The target was an S24 family peptidase from Paramuribaculum intestinale.

Target sequence: MLKQTSGADGDPSRASKDLDTGSIDRTNPGATRPRIPFTAAAGALSIATNAACDADCERFPVITTFPAYDFTIKIEGDSMAPDYLSGDELACRFVDYPANIKWGEPHILDTRDGVVFKIPYFGGDQIMCRSINPDGPSFLVDCADVLHVASIVGFTRQLQP

Starting minibinder: NMSEKQIVIDIFLDLFEELYKLAKAVEGKDEELEKLIEEMKKELERLFRRAMKEVRERERRRQ

Computed backbone of the complex, before any changes:
Amino acid sequence: MLKQTSGADGDPSRASKDLDTGSIDRTNPGATRPRIPFTAAAGALSIATNAACDADCERFPVITTFPAYDFTIKIEGDSMAPDYLSGDELACRFVDYPANIKWGEPHILDTRDGVVFKIPYFGGDQIMCRSINPDGPSFLVDCADVLHVASIVGFTRQLQP
Amino acid sequence: NMSEKQIVIDIFLDLFEELYKLAKAVEGKDEELEKLIEEMKKELERLFRRAMKEVRERERRRQ
Repeated sequence: MLKQTSGADGDPSRASKDLDTGSIDRTNPGATRPRIPFTAAAGALSIATNAACDADCERFPVITTFPAYDFTIKIEGDSMAPDYLSGDELACRFVDYPANIKWGEPHILDTRDGVVFKIPYFGGDQIMCRSINPDGPSFLVDCADVLHVASIVGFTRQLQP
Repeated sequence: NMSEKQIVIDIFLDLFEELYKLAKAVEGKDEELEKLIEEMKKELERLFRRAMKEVRERERRRQ
């Protein structure tokens, strides 16, 4: 009986404001974030910028002890080791590109060739991408091919399978 | 087995990385030096563009 239809009424968000402390917001449906697959497909981060989330879009509760973020992404591979390991779930916040990117710090770049997680340096018409792992790749991305950029505000790491 | 293009990319990445480290080390401490470093970044961008143009031209001729 409690929550059965009051959340579905025409004014569901007002009840959460009256009871909100930081902990209570975790049960609010607006207190989730999408999980984006780490793929080579261009435009993968569009899911996080578009409210039209299909049935394949996982959503997880917001980690309220982190700074504000827009999506999570589970990284694969070791190119950003040892700072970031395969399986880490990154909490990411979109930045206004190119105005607010912090060159020389790790970022997620959604490019026409897919999503990459690297350290970007500005090279004029191209972004130079560097891995933290010295054995990891370095490459160029044309600035015109960048669709979205996000910074890392936190991550979680599972210590046991 | 790095290509000539990849060697140039890696060299310029090293140069930009060191320049960004220098900028961070003086951030908020020396405004004039911060401005000079920003000017150096722009000149390095011009040099990178020229170097990449030259390498692409040389690789095209080899093929």

All structures and binding effects described here were computed, not observed in experiments.

The first candidate was E17F. In the binder's first helix, E17 lay against target Y121 and formed a salt bridge with target R130. The variant was predicted to bind far worse, and it had no reliable pose. Phenylalanine probably suited the site poorly, putting a bulky, uncharged ring beside the arginine.

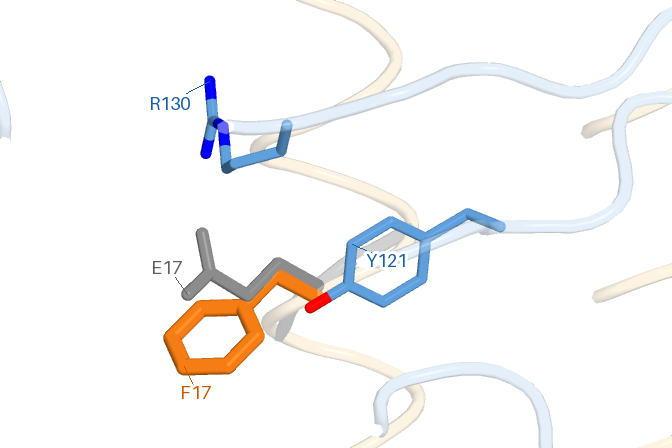
E17F overlaid on the earlier pose near target Y121 and R130, with the old side chain gray, the new one orange and target residues blue. The close-ups each come from a single predicted structure, whose polar contacts are dashed; a bond that most other predictions lack is treated as absent in the text.

I9Y+E45L+F48S also began from the starting design. Binder I9 touched target L140, while in the second helix E45 met target F122, G123 and G124, and F48 covered target G123, M128 and L140. The modelled interface was much less stable, with no well-defined placement. Serine may have left a nonpolar patch uncovered, though any of the three mutations could have been responsible.

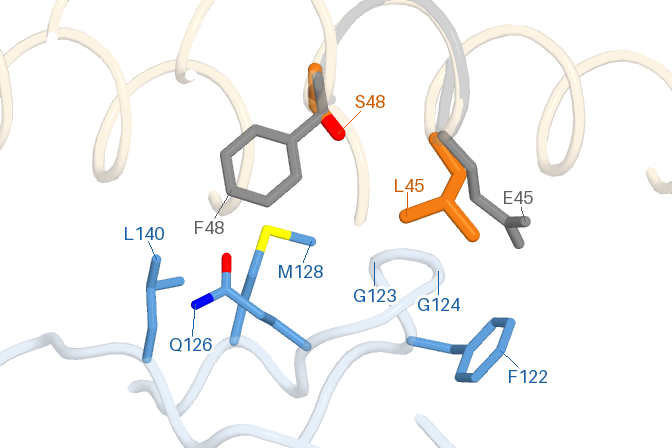
E45L+F48S overlaid on the earlier pose, with target F122, G123, G124, M128 and L140.

L13R replaced a first-helix leucine that rested on target Y121, M128 and R130. One would expect this variant to bind far more weakly than the working design. No dependable pose emerged, probably because a positive charge now faced both greasy side chains and another arginine.

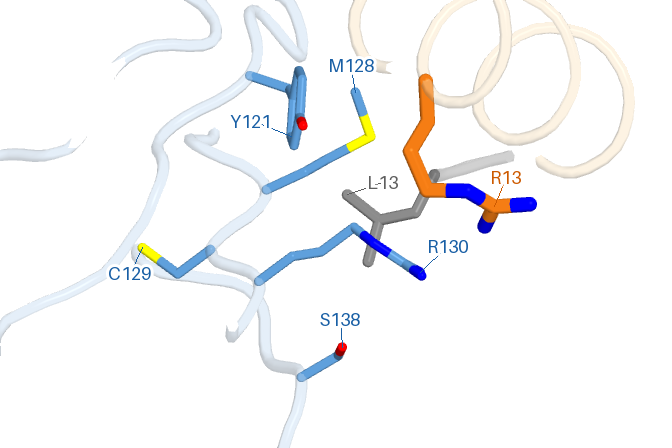
L13R beside target Y121, M128 and R130.

R49Q changed a second-helix arginine that formed a salt bridge with target D125. The binder bearing it was predicted to engage the target more tightly, and it became the working design. Q49 hydrogen-bonded to the backbone of target G123, and binder R56 gained a hydrogen bond to target Q126. The shorter, neutral amide may have fitted closer to this glycine loop, whose backbone is unshielded by side chains.

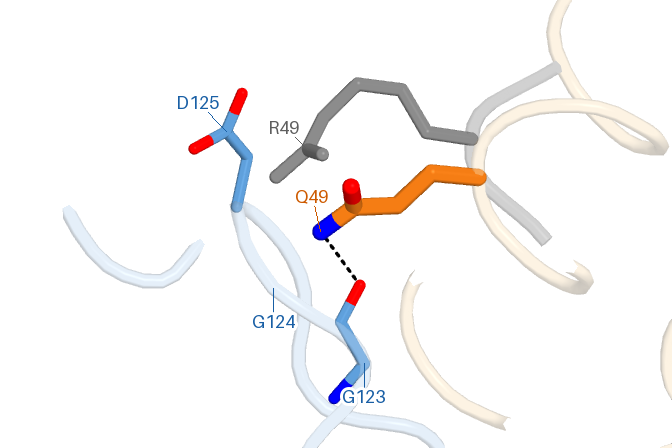
R49Q beside target G123, G124 and D125.

M2P+K41I altered a residue in the binder's N-terminal loop and one in its second helix, neither in steady contact with the target. Introduced into the working design, the pair produced a predicted gain in binding and was carried forward. The new residues made no lasting contact either, although binder Q49 traded its hydrogen bond for packing against target G123 and G124. The contacts did not clearly explain the gain.

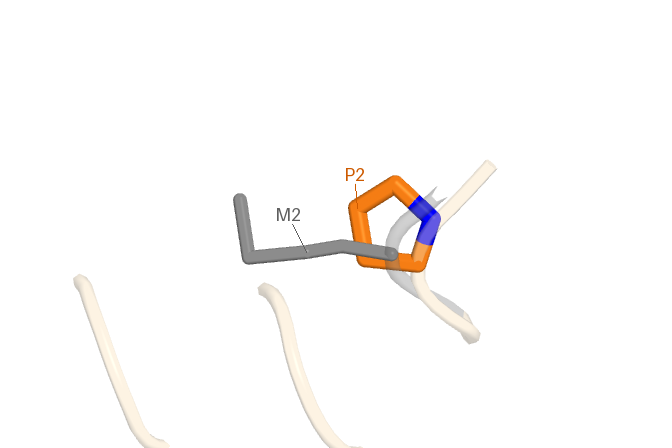
M2P, with no target residue near enough to be drawn.

I9T+F16H+R56F involved binder I9 on target L140, first-helix F16 on target Y121 and M128, and R56 with its hydrogen bond to target Q126. Judged against the working design, it conferred greatly diminished predicted binding and left the pose uncertain. Making two nonpolar contacts more polar while removing a hydrogen-bond donor offered several possible causes.

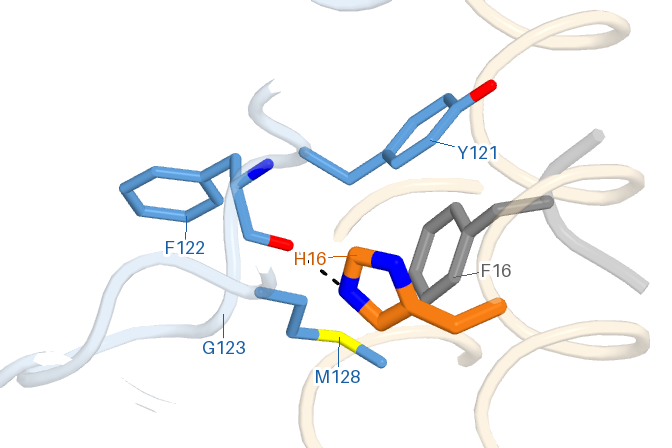
F16H near target Y121 and M128.

F16L+K24R+R46E changed the binder phenylalanine lying on target Y121 and M128, plus one residue in each helix with no steady target contact. The variant bound better in the prediction and became the working design. L16 kept both contacts, R24 grazed target G104, and E46 made no persistent contact. An aromatic ring therefore seemed unnecessary at position 16, but the gain could not be assigned to any one mutation.

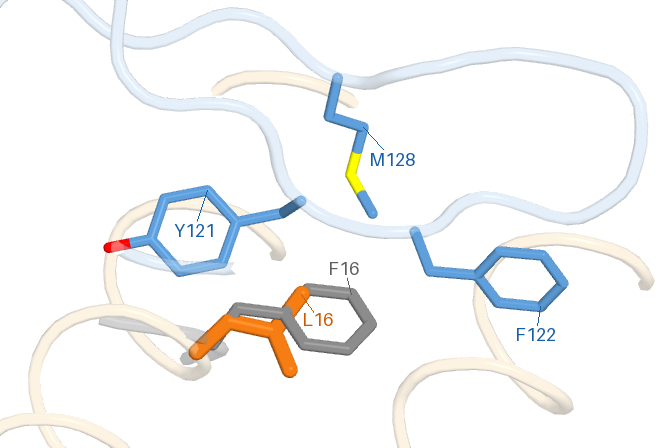
F16L against target Y121 and M128.

In L16M+Y20R+E45M, the outgoing binder residues were L16 on target Y121 and M128, first-helix Y20 on target W103, G104 and Y121, and E45 on target F122. The computed interface was far less stable, and the binder could not be placed with confidence. Losing the tyrosine ring from an aromatic patch was one plausible cause, inseparable from the two methionines.

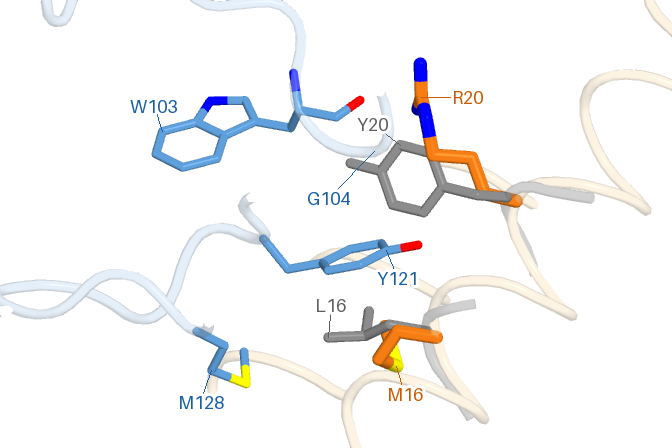
L16M+Y20R overlaid on the earlier pose, with target W103, G104, Y121 and M128.

E17L+F48Y+R56Q replaced the binder's E17, paired with target R130, its F48, lying across target G123, M128 and L140, and its R56, bonded to target Q126. Much weaker binding would be expected than for the working design. The pose was unreliable. The lost charge pair or a hydroxyl pushed into a largely nonpolar contact may have contributed.

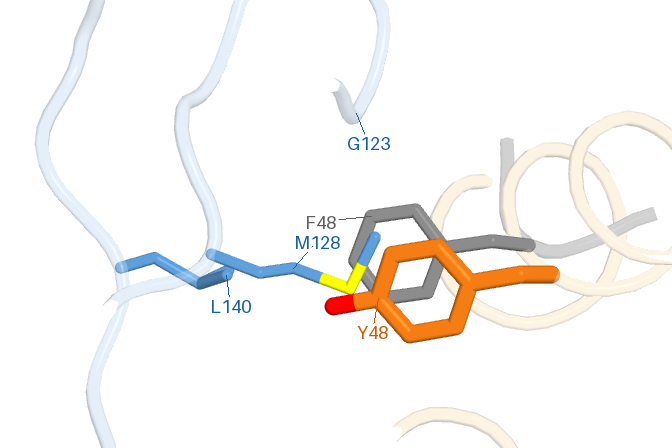
F48Y overlaid on the earlier pose, with target G123, M128 and L140.

E17P acted on the binder's E17 alone, again the salt-bridge partner of target R130. This binder was predicted to engage the target less tightly than the working design. P17 packed against target Y121 and R130, and the backbone of binder L13 gained a hydrogen bond to R130, but binder D14 lost its own salt bridge to that arginine. The loss of both charge pairs, perhaps with helix distortion by proline, probably outweighed the new contacts.

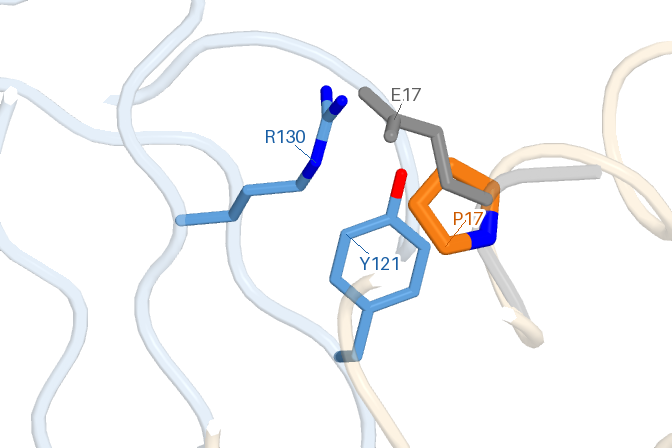
E17P beside target Y121 and R130.

E45D shortened the binder glutamate resting on target F122 by one methylene. Introduced into the working design, it produced a large predicted loss in binding. D45 still touched F122, but binder Y20 lost target G104, and binder Q49 exchanged its packing on target G123 and G124 for a hydrogen bond to the G123 backbone. Since the charge was unchanged, glutamate's reach or its greater helix preference probably mattered.

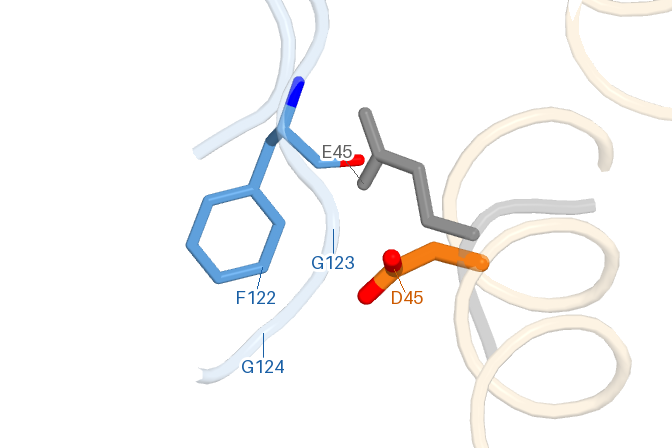
E45D beside target F122, G123 and G124.

D14Q+E45I+R56K changed three binder contacts: first-helix D14 with target R130, E45 with target F122, and R56 with target Q126. Relative to the working design, it conferred sharply diminished computed binding, with no trustworthy pose. Glutamine could not supply aspartate's charge, and branched isoleucine lacked glutamate's reach, but neither effect was isolated.

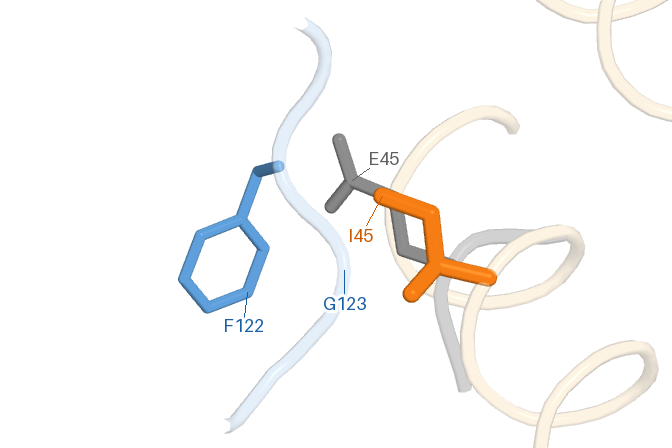
E45I near target F122 and G123.

L13M+D14N altered neighbouring binder residues, the leucine on target Y121, M128 and R130 and the aspartate paired with R130. The variant was predicted to bind worse. M13 touched target M128, C129, R130 and S138 but no longer Y121, while N14 made a hydrogen bond to R130. Either the shift away from the tyrosine or the replacement of a charge pair by a neutral bond could have explained the decline.

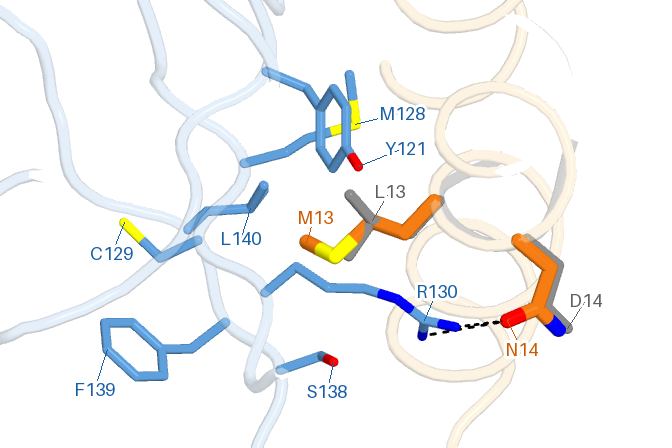
L13M+D14N among target Y121, M128, C129, R130 and S138.

Y20E+R56K replaced the binder tyrosine covering target W103, G104 and Y121 and the arginine bonded to target Q126. The modelled interface was much less stable, and no convincing pose was found. A carboxylate was probably a poor substitute for a ring against two aromatic residues, although the lysine's share was unknown.

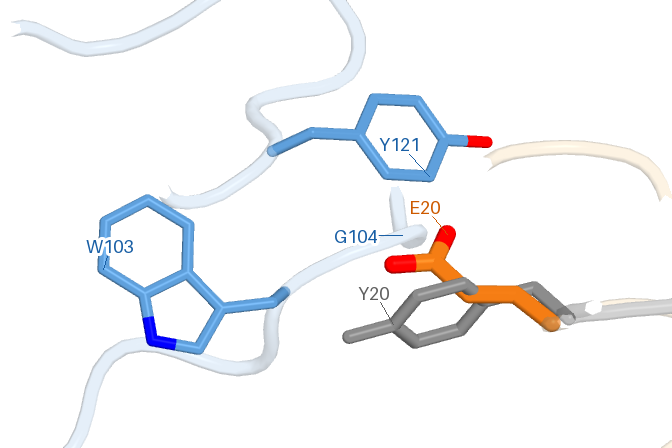
Y20E overlaid on the earlier pose, with target W103, G104 and Y121.

D14Y+R24H+Q49L involved the binder's D14 salt bridge to target R130, the light touch of R24 on target G104, and the packing of Q49 on target G123 and G124. One would expect it to bind more weakly than the working design. Y14 had no steady contact, H24 brushed target E105, and L49 retained both glycine contacts. The missing salt bridge was the most visible cost, though not a proven cause.

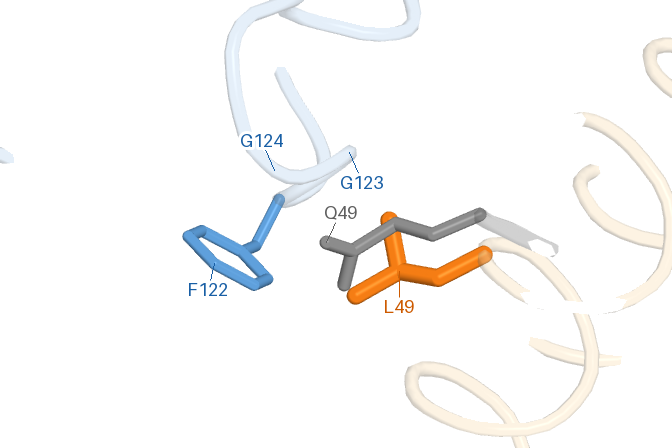
Q49L beside target F122, G123 and G124.

D14E+Y20W+M52I changed binder D14, paired with target R130, Y20, lying on target W103, G104 and Y121, and second-helix M52, which only skimmed target L140. This binder was predicted to engage the target far less tightly, and its placement was uncertain. Tryptophan may have been too large for the tyrosine's site, but the other two mutations could not be excluded.

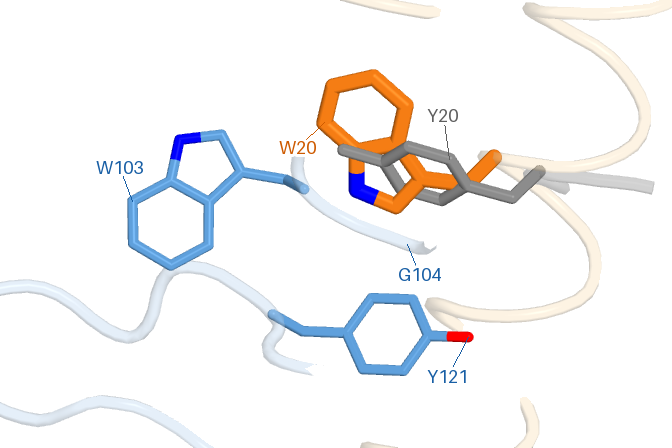
Y20W near target W103, G104 and Y121.

E45N+R56K replaced the binder residues touching target F122 and Q126, respectively. In the working design, the pair produced a large computed loss in binding. N45 packed on F122 and hydrogen-bonded to its backbone, while K56 held no steady contact. Elsewhere, binder E17 gained target Y121 and binder Q49 bonded to the target G123 backbone, but binder Y20 lost packing on G104, and F48 and Q49 lost theirs on G123. The resemblance to E45D suggested that a short side chain at 45 unsettled the packing around it.

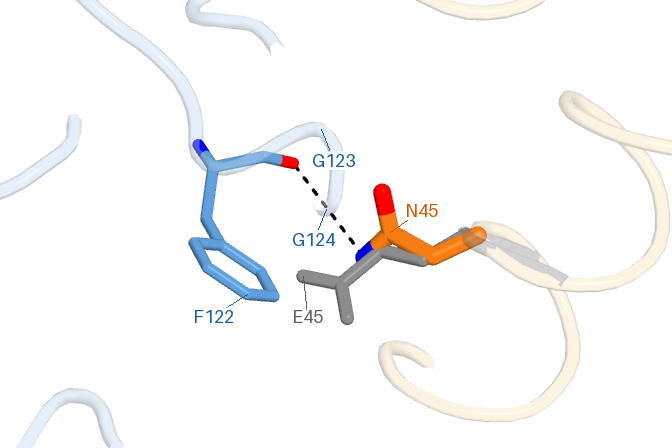
E45N beside target F122, G123 and G124, with the old binder overlaid on the new pose.

I9L+D14E+R56K made conservative changes to the binder residues contacting target L140, R130 and Q126, respectively. Judged against the working design, it conferred essentially no change in predicted binding and was not carried forward. L9 spread across target M128, S138, F139 and L140, and binder M52 settled onto L140, while E14 and K56 only grazed their partners. Extra packing may have offset the weaker polar contacts. The result also suggested that D14E and R56K were not the main causes of the earlier large losses.

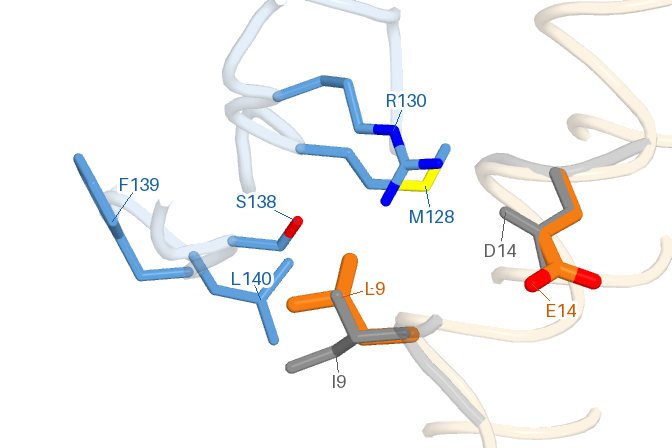
I9L+D14E among target M128, R130, S138, F139 and L140.

The best design overall carried M2P+F16L+K24R+K41I+R46E+R49Q. It was predicted to bind far better than the starting design, with a confidently modelled interface.

Final minibinder: NPSEKQIVIDIFLDLLEELYKLARAVEGKDEELEKLIEEMIKELEELFQRAMKEVRERERRRQ

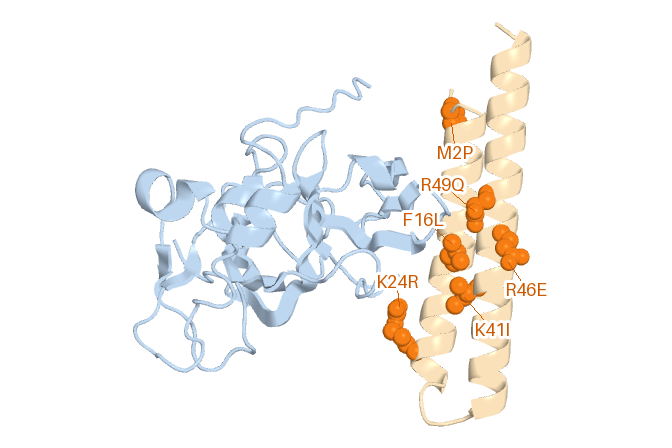
The final complex, with the target pale blue, the binder pale orange and the side chains that differ from the start as orange spheres.

The predictions favored a binder that laid nonpolar side chains across the target's strands at Y121, M128 and L140. That meant isoleucine or possibly leucine at binder position 9, leucine at 13 and 16, and phenylalanine at 48, with tyrosine at 20 extending the cover to target W103 and G104. Arginine at 13 was strongly disfavored. Every replacement at 20 or 48 also fared badly, though always alongside other mutations.

Around that core, the predictions favored acidic D14 and E17 on the binder facing target R130, full-length glutamate at 45 against target F122, and glutamine over arginine at 49 beside target G123 and G124. Binder Q6 and R56 added hydrogen bonds to the target's S138 backbone and Q126, although Q6 was never varied and lysine at 56 was tolerated in one combination. The clearest changes to avoid were shortening E45, putting phenylalanine or proline at 17, and placing a positive charge in the nonpolar core.